The target is CutA, a divalent-cation tolerance protein from Campylobacterales, and the sequence used here may be a single domain of it.

Target sequence: MNYCIIQTTYDKKKIASKVATMLLAKKLAACIQLNKIKSFYTYENKLHKDSEYILSIKTKKSKYDEIQSFIKATHPYNLPEIICIDITNASEEYLQWIEENVE

Its binding site combines a helical surface, the loop that follows one of those helices, and neighbouring strands bearing aromatic and acidic side chains. The binder is a nanobody of 122 residues, numbered sequentially along the chain rather than by an antibody scheme.

Starting design: QVQLQESGGGLVQAGGSLRLSCAASGTTLSINNMGWYRQAPGKERELVAGINKDGTIYYADSVKGRFTISRDNAKNTVYLQMNSLKPEDTAVYYCAVYVLLGYSPRGYEEYWGQGTQVTVSS

Here is the predicted structure of the unmutated complex.
């Protein structure tokens, strides 16, 4: 399927909100959901527990490389999460809406 | 302690060029993520150009093709070359560095310069 959810995370809500606004203004996404999350991970043998904000970016798979480059160039993290999750099923009307709102 | 010093701003006529510099002390710019931002009166601060530690570059659409971000690692300085300047480019320009902390893939500290005024007359 030609549609996906791209996810990335930020430590500050203000940064996440700004990135969401920028991606929408560039017509790189149709809808972006912002949620507060807790992230657990191990780094250099130390457990980390962070409060973060995740963006779930509804878009076309053809936009992944451009979105990845934008996020990489603008992200404050050393190793930002940038992943693509395929949309395997959705209502036809919703997919058409994504298509119409992503250039 | 990290300090950023912007320079190179000023008054220029439309169509002209300016080169902004951001010199850093207390950190090595080449291993950190960086950006140039601007804020015009009555507007929100906006990202103009960014460069991450791996050399991935972003330009805002309003400046793409006219502005170039670059680094001089020997001088620990980042530049913004601004060509074909327009009155709409009038703003205070700030450099920012996100200094990466070695104990976390997500740890950083944010530092800003004091800003330099760019004024483009018609």
């Amino acid at each position: 399927m030609n549609y996906c959810i791209i996810q990335t995370t930020y430590d500050k809500k203000k940064i996440a909100s700004k990135v969401a606004t920028m991606l929408l203004a560039k017509k790189l996404a149709a809808c972006i959901q912002l949620n507060k999350i807790k992230s657990f991970y191990t780094y250099e043998n130390k457990l980390h527990k962070d409060s973060e904000y995740i963006l779930s970016i509804k878009t076309k798979k053809s936009k992944y490389d451009e979105i990845q480059s934008f996020i990489k160039a603008t992200h404050p993290y050393n190793l930002p999460e940038i992943i693509c999750i395929d949309i395997t099923n959705a209502s036809e009307e919703y997919l058409q809406w994504i298509e119409e709102n992503v250039e | 302690q990290v300090q950023l010093q912007e320079s190179g701003g000023g008054l220029v006529q439309a169509g002209g060029s300016l080169r902004l510099s951001c010199a850093a002390s207390g950190t090595t710019l080449s291993i950190n993520n960086m950006g140039w931002y601007r804020q015009a009166p009555g507007k929100e601060r906006e990202l103009v150009a960014g460069i991450n530690k791996d050399g991935t570059i972003y330009y805002a659409d309003s400046v793409k093709g006219r502005f170039t971000i670059s680094r001089d690692n020997a001088k620990n300085t980042v530049y913004l070359q601004m060509n074909s300047l327009k009155p709409e480019d009038t703003a205070v320009y700030y450099c920012a560095v996100y200094v990466l902390l070695g104990y976390s893939p997500r740890g950083y500290e944010e530092y800003w310069g004091q800003g330099t005024q760019v004024t483009v007359s018609s």

At the start, the binder's CDR2 and framework lie against the target's helices, around Met22, Lys26 and Ser69 to Thr74. CDR1 meets the target's loop from His75 to Leu79, and CDR3 reaches across that loop to the target's Tyr41, Asp50, Glu52 and Asp11.

All structures and binding effects here are computed with a model rather than measured. Each round alters the running best, which is replaced only when a variant improves on it. Changed residues always belong to the binder, and the partners they contact belong to the target.

## Round 1: Pro105Ser and Tyr108Gly

Applied to this binder, Pro105Ser with Tyr108Gly is predicted to be highly detrimental to binding. In CDR3, Pro105 normally rests on Tyr41 and Tyr43 and forms backbone hydrogen bonds with Asn78 and Leu79. Tyr108 hydrogen-bonds to Asp11 and lies against Pro76 and Tyr77. The variant has no reliable pose. Removing both rings probably costs contact and loosens the loop, but their effects cannot be separated here.

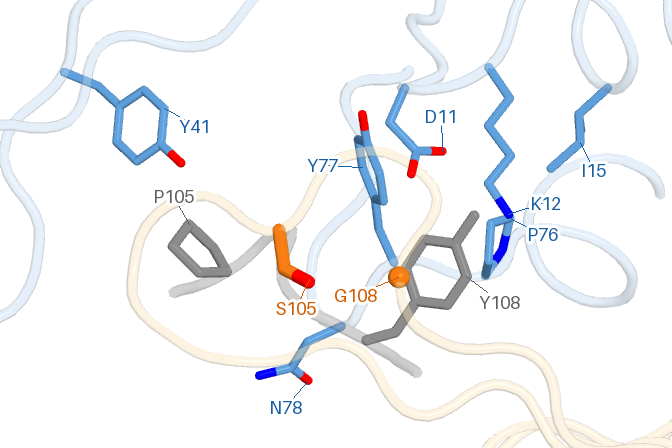
Pro105Ser and Tyr108Gly laid onto the earlier pose near the target's Asp11, Tyr41, Pro76 and Tyr77, with old side chains gray, new ones orange and target residues blue. Dashes in these pictures mark polar contacts in a single prediction; the discussion ignores those that don't recur across predictions.

## Round 2: Ser104Asn

When Ser104Asn is introduced, the modelled complex is about as tight as before. The serine's hydrogen bond to Tyr41 gives way to packing and a backbone hydrogen bond with Tyr43, while the binder's Pro105 loses contact with Tyr41. This looks like an even exchange between neighbouring tyrosines, and Ser104 stays.

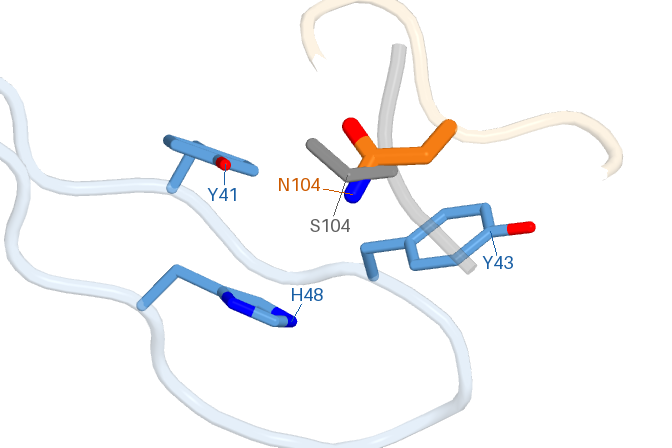
Ser104Asn with the target's Tyr41, Tyr43 and His48.

## Round 3: Tyr108Lys

If the binder undergoes Tyr108Lys, its complex is expected to form far less readily. No dependable pose emerges. Lysine could in principle pair with Asp11, but it has no flat ring to lay against Pro76 and Tyr77, and its charge may be unwelcome near the target's Lys12.

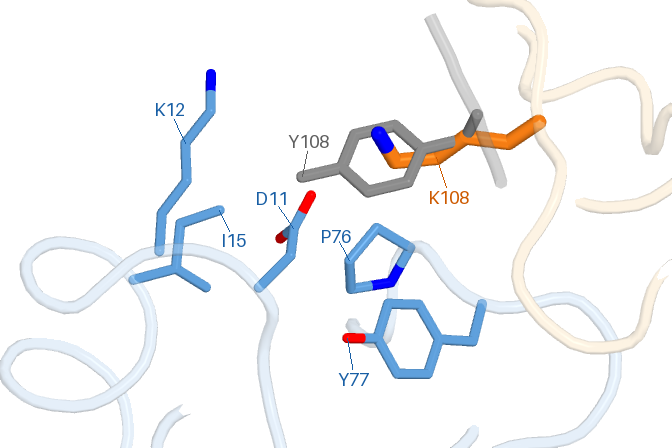
Tyr108Lys with the target's Asp11, Lys12, Pro76 and Tyr77.

## Round 4: Gly102Arg and Tyr103Lys

The Gly102Arg, Tyr103Lys variant is predicted to bind less tightly than the running best. Both original CDR3 residues only graze the target near Tyr43 and Glu44. Arg102 remains peripheral and Lys103 settles against Glu44, but the binder's Asn33 and Lys53 lose hydrogen bonds to Pro76 and Asn78, respectively. The new contact at the edge apparently fails to repay those central losses.

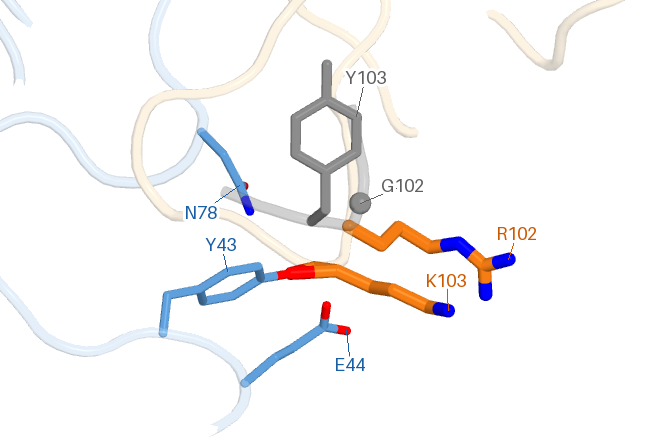
Gly102Arg and Tyr103Lys with the target's Tyr43, Glu44 and Asn78.

## Round 5: Tyr58Asp

Variant Tyr58Asp, modelled against the target, shows essentially no change in affinity. In CDR2, Tyr58 covers Met22, Phe70 and Thr74. Aspartate keeps the Phe70 contact and forms a salt bridge with Lys26, while the binder's Leu47 picks up Met22. Charge pairing seems to compensate for the lost ring, and the running best keeps Tyr58.

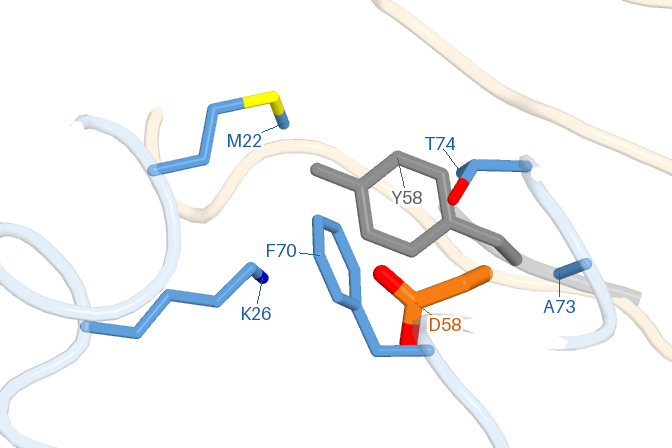
Tyr58Asp with the target's Met22, Lys26, Phe70 and Thr74.

## Round 6: Asn33Arg

If Asn33Arg is applied, predicted binding goes down. In CDR1, Asn33 hydrogen-bonds to the backbone of His75, Pro76 and Tyr77. Arginine keeps the His75 bond but shifts toward Ala73 and Thr74, and the binder's Lys53 loses its packing and backbone bond with Asn78. The long side chain may be too bulky here, despite a new salt bridge from the binder's Asp54 to Lys72.

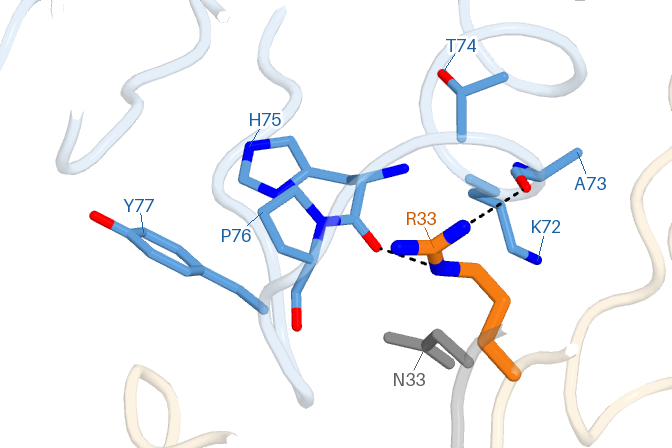
Asn33Arg with the target's Lys72 to Tyr77.

## Round 7: Leu100Val and Pro105Glu

Applied together, Leu100Val and Pro105Glu are predicted to be detrimental to binding. Valine touches Asn78 just as leucine does. Glu105 hydrogen-bonds to Asn78 and touches Leu79, but gives up proline's packing on Tyr41 and Tyr43 and its backbone bond to Leu79. That loss is the likelier cause, although neither change is tested alone.

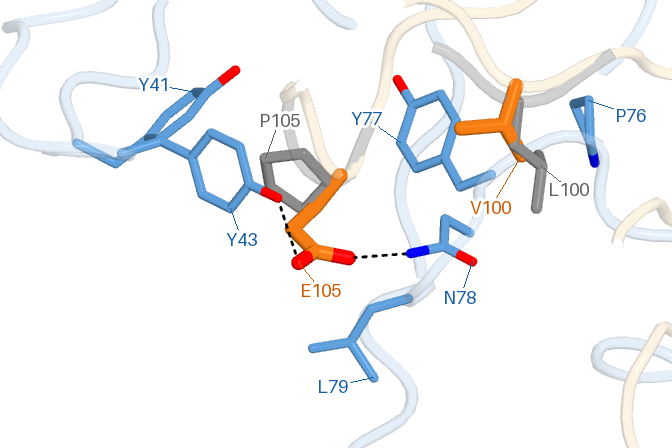
Leu100Val and Pro105Glu with the target's Tyr41, Tyr43, Asn78 and Leu79.

## Round 8: Asn52Trp

When Asn52Trp is introduced, the predicted complex is weaker. The compact asparagine in CDR2 sits against Lys72 and hydrogen-bonds to its backbone. With tryptophan, the binder cannot be placed with confidence. A large indole probably has no room so close to the target's main chain.

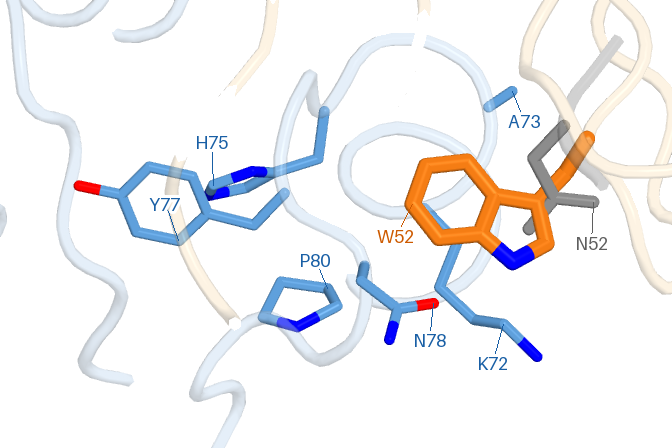
Asn52Trp with the target's Lys72, Ala73, His75 and Asn78.

## Round 9: Tyr108Phe

If the binder undergoes Tyr108Phe, its complex is expected to form less readily. Phenylalanine preserves the packing against Asp11, Pro76 and Tyr77 but cannot hydrogen-bond to Asp11. The binder's Arg106 also loses its salt bridge to Asp50. Since only a hydroxyl has been removed, the result suggests that this group matters in addition to the ring.

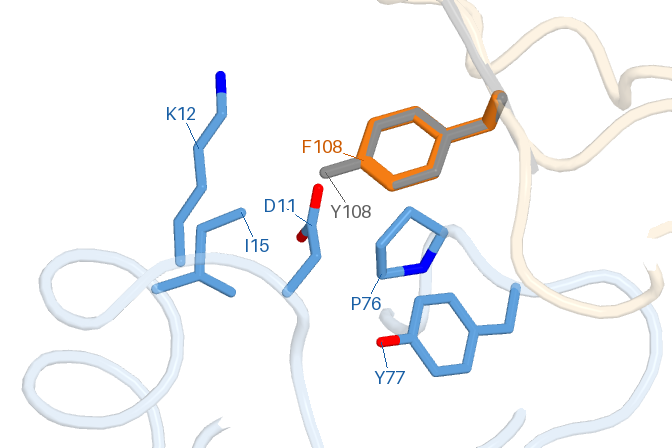
Tyr108Phe with the target's Asp11, Pro76 and Tyr77.

## Round 10: Asn33Thr and Leu100Ala

The Asn33Thr, Leu100Ala variant is predicted to bind more tightly than the running best. Threonine keeps the backbone bond to His75, drops those to Pro76 and Tyr77, and nestles against Thr74. Alanine still reaches Asn78. The binder's Asp54 gains a salt bridge with Lys72, and its Tyr98 now touches His75. Compact side chains may let the binder seat better, though neither change earns the credit alone. Both are carried forward.

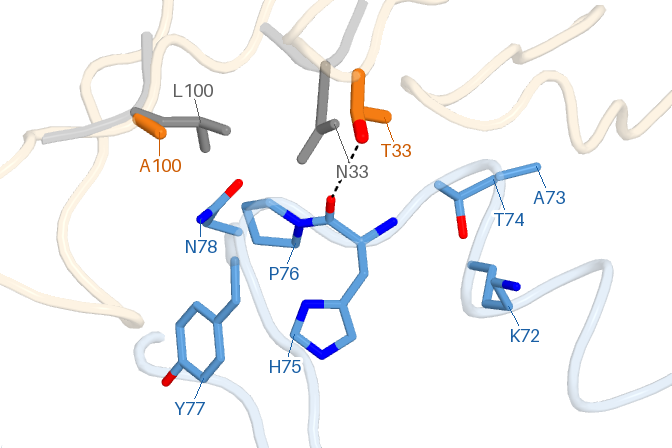
Asn33Thr and Leu100Ala with the target's Lys72 to Asn78.

## Round 11: Leu29Gly

Variant Leu29Gly shows a computed gain in affinity. Neither leucine nor glycine makes lasting contact from this CDR1 position, so the effect appears indirect. The binder's Asn32 now hydrogen-bonds to the Pro76 backbone and packs against Asn78, while its Thr33 and Tyr58 lose contact with Thr74. Glycine's flexibility may let CDR1 rearrange, and Gly29 joins the running best.

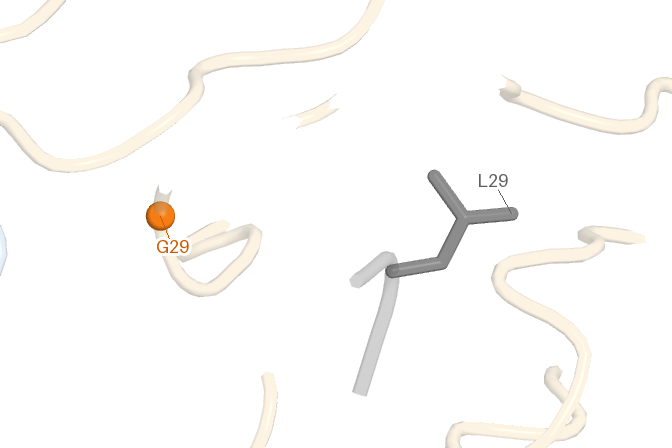
Leu29Gly, with the old binder laid onto the new pose and no target residue close enough to draw.

## Round 12: Thr56Ile

If Thr56Ile is applied, predicted binding stays about flat. Either side chain rests on Ser69 and Lys72, so the extra hydrophobic bulk finds no new partner. The binder's Asn52 and Asp54 lose their polar bonds to Lys72, perhaps offset by a salt bridge from its framework Glu44 to the target's Lys18. Thr56 stays.

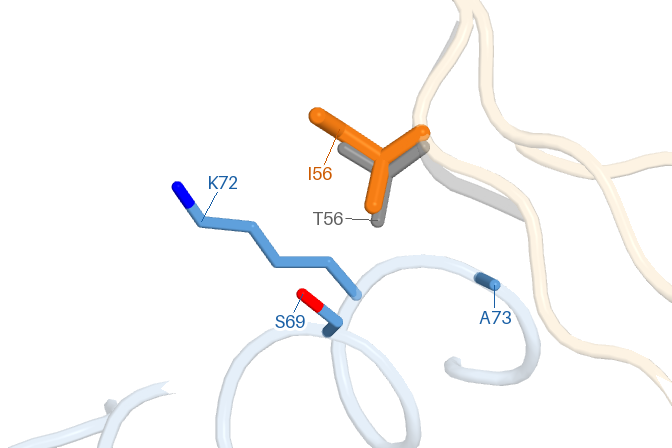
Thr56Ile with the target's Ser69, Lys72 and Ala73.

## Round 13: Tyr98His

Applied to this binder, Tyr98His is predicted to be beneficial for binding. At the base of CDR3, tyrosine touches His75 and Pro76. Histidine keeps only Pro76, and the binder's Thr33 regains Thr74. The smaller ring may ease the fit, although the contacts do not fully explain the gain. His98 is carried forward.

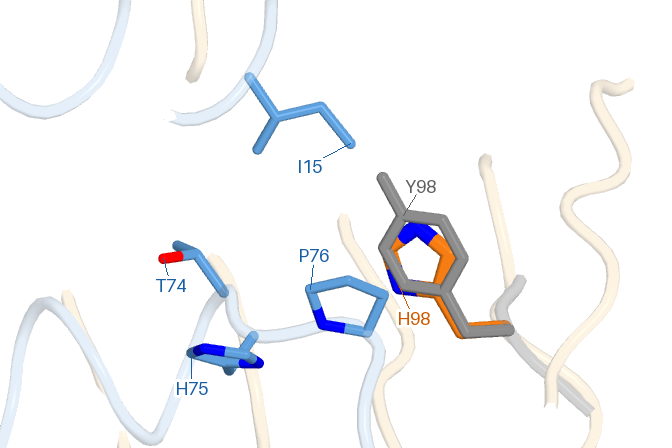
Tyr98His with the target's Thr74, His75 and Pro76.

## Round 14: Tyr108Arg

When Tyr108Arg is introduced, the modelled complex is much weaker. No convincing pose remains to replace tyrosine's hold on Asp11, Pro76 and Tyr77. As with lysine, a long, positive side chain seems a poor substitute for the ring, even beside an aspartate.

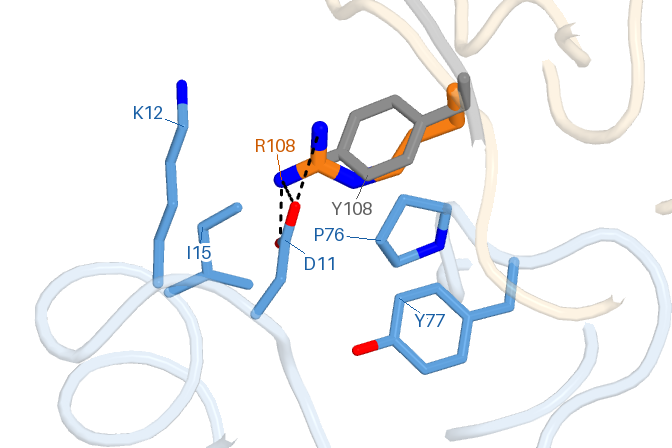
Tyr108Arg with the target's Asp11, Lys12, Pro76 and Tyr77.

## Round 15: Tyr108Ser

If the binder undergoes Tyr108Ser, its complex is expected to form less readily. Serine touches only Pro76, losing Asp11 and Tyr77, and the binder's Arg106 loses its salt bridge to Asp50. A hydroxyl apparently needs the ring to carry it as far as Asp11. The penalty is milder than with lysine or arginine, suggesting that those residues add a problem of their own.

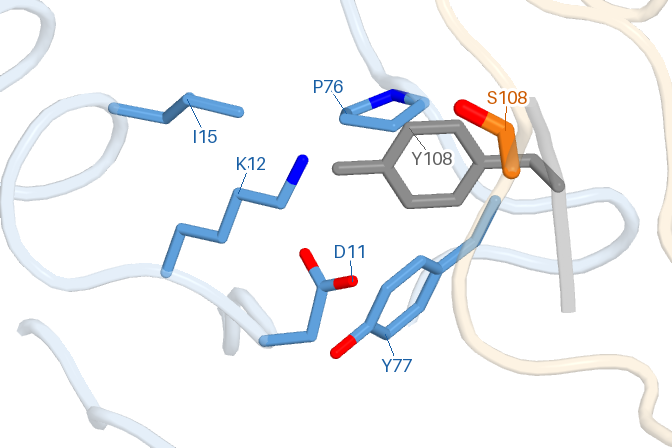
Tyr108Ser with the target's Asp11, Pro76 and Tyr77.

## Round 16: Arg106His

The Arg106His variant is predicted to bind about as well as the running best. In CDR3, arginine lies against Tyr41 and Tyr77 and forms salt bridges with Asp50 and Glu52. Histidine keeps that aromatic packing and hydrogen-bonds to Tyr41 and Asp50. A flat, polar group seems sufficient here even without the salt bridges. Arg106 is retained.

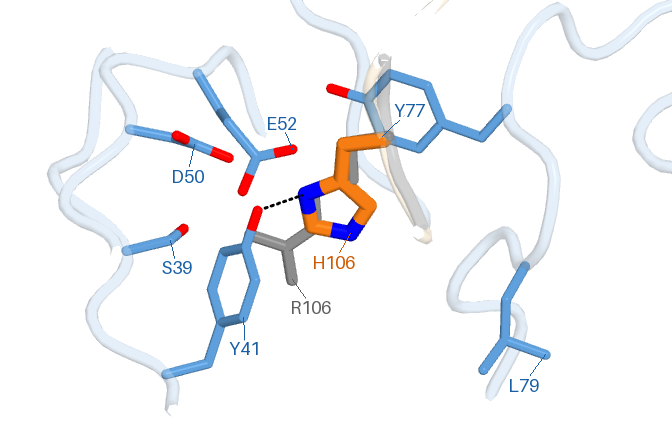
Arg106His with the target's Tyr41, Asp50, Glu52 and Tyr77.

## Round 17: Pro105Ser and Tyr108Arg

Variant Pro105Ser with Tyr108Arg shows a large computed loss in affinity. Ser105 keeps the backbone bond to Asn78 but loses Tyr41, Tyr43 and Leu79. Arg108 forms a salt bridge with Asp11 and touches Pro76, yet leaves Tyr77. Tyr108Arg alone already carries a large penalty, so serine's share is unclear, and the salt bridge does not rescue the pair.

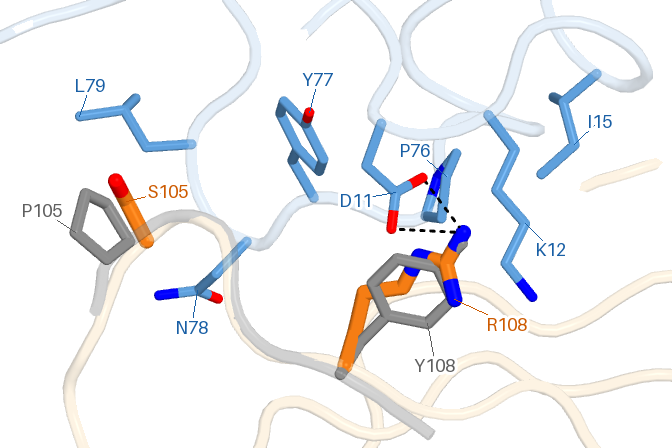
Pro105Ser and Tyr108Arg with the target's Asp11 and Pro76 to Leu79.

## Round 18: Ser104Phe and Pro105His

If Ser104Phe and Pro105His are applied, predicted binding goes down. Phe104 gives up serine's hydrogen bond to Tyr41, but packs against Tyr41 and Tyr43 and makes a backbone bond to Tyr43. His105 only skims Tyr77 to Leu79, without proline's backbone pairing. Although the changes are not separated, aromatic contact alone seems unable to replace that pairing.

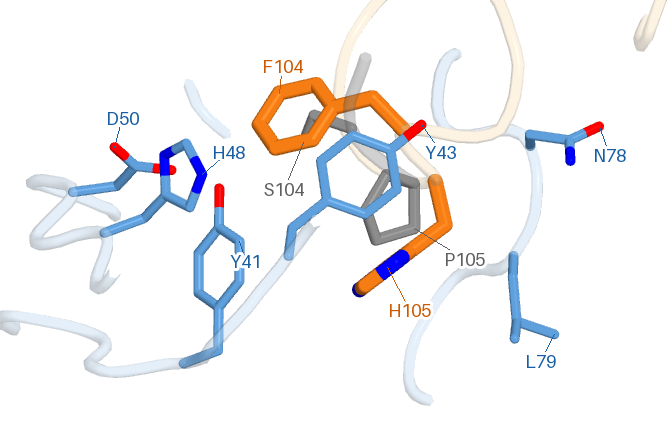
Ser104Phe and Pro105His with the target's Tyr41, Tyr43, Asn78 and Leu79.

## Round 19: Thr33Asn and Leu101Glu

Applied together, Thr33Asn and Leu101Glu are predicted to be detrimental to binding. Asn33 keeps threonine's contacts with Thr74 and the His75 backbone, and position 101 in CDR3 has no stable partner before or after. The binder's Ile51 loses a backbone hydrogen bond to Ala73, but the contacts do not reveal which change is responsible.

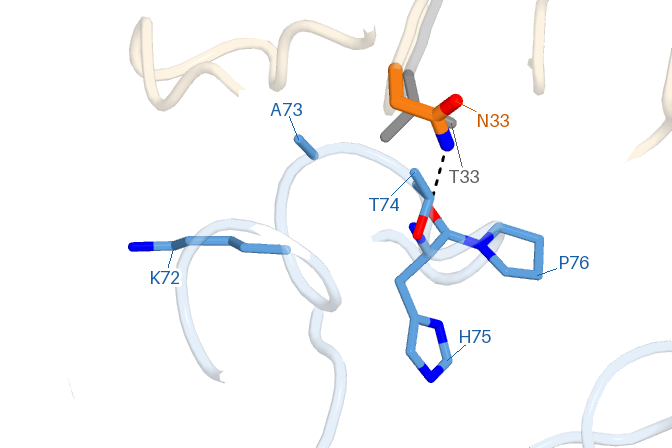
Thr33Asn with the target's Lys72 to Pro76.

## What this target wants

The best design overall comes from round 13 and carries Leu29Gly, Asn33Thr, Tyr98His and Leu100Ala. It has a confidently modelled interface and is predicted to bind far better than the starting design.

Final design: QVQLQESGGGLVQAGGSLRLSCAASGTTGSINTMGWYRQAPGKERELVAGINKDGTIYYADSVKGRFTISRDNAKNTVYLQMNSLKPEDTAVYYCAVHVALGYSPRGYEEYWGQGTQVTVSS

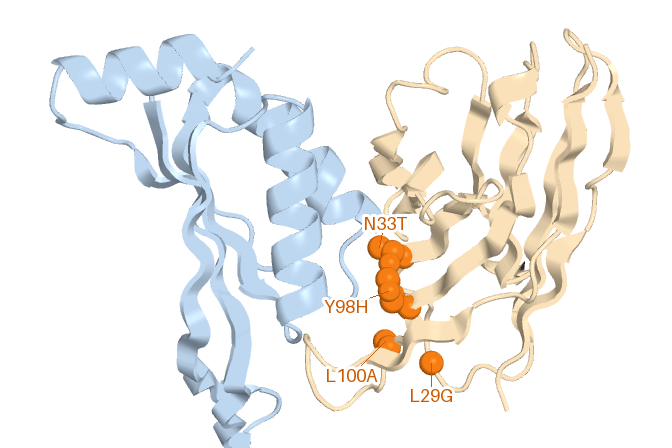
The whole final complex, with the target pale blue, the binder pale orange and side chains that differ from the start as orange spheres.

The predictions favor a binder that fits closely around the target's Lys72 to Leu79, often bonding to its backbone. On the binder, that means compact polar residues such as Asn32, Thr33 and Asn52, with Asp54 pairing with the target's Lys72. Nearby, they favor flexible Gly29, the modest ring of His98, and Ala100, whose benefit is seen only together with Thr33.

In CDR3, the clearest preference is for Tyr108, with its ring against the target's Pro76 and Tyr77 and its hydroxyl bonded to Asp11. Pro105 also appears worth keeping for its packing and backbone pairing, though it is only ever replaced alongside another change. Position 106 suits arginine or histidine, which can both meet the target's tyrosines and Asp50. There is more latitude at binder positions 56, 58 and 104, where isoleucine, aspartate and asparagine, respectively, are tolerated.

The predictions disfavor bulky residues at binder positions 33 and 52, and every tested replacement of Tyr108, especially lysine and arginine. They also caution against giving up a close fit to the target's central loop for the sake of a new charge pair.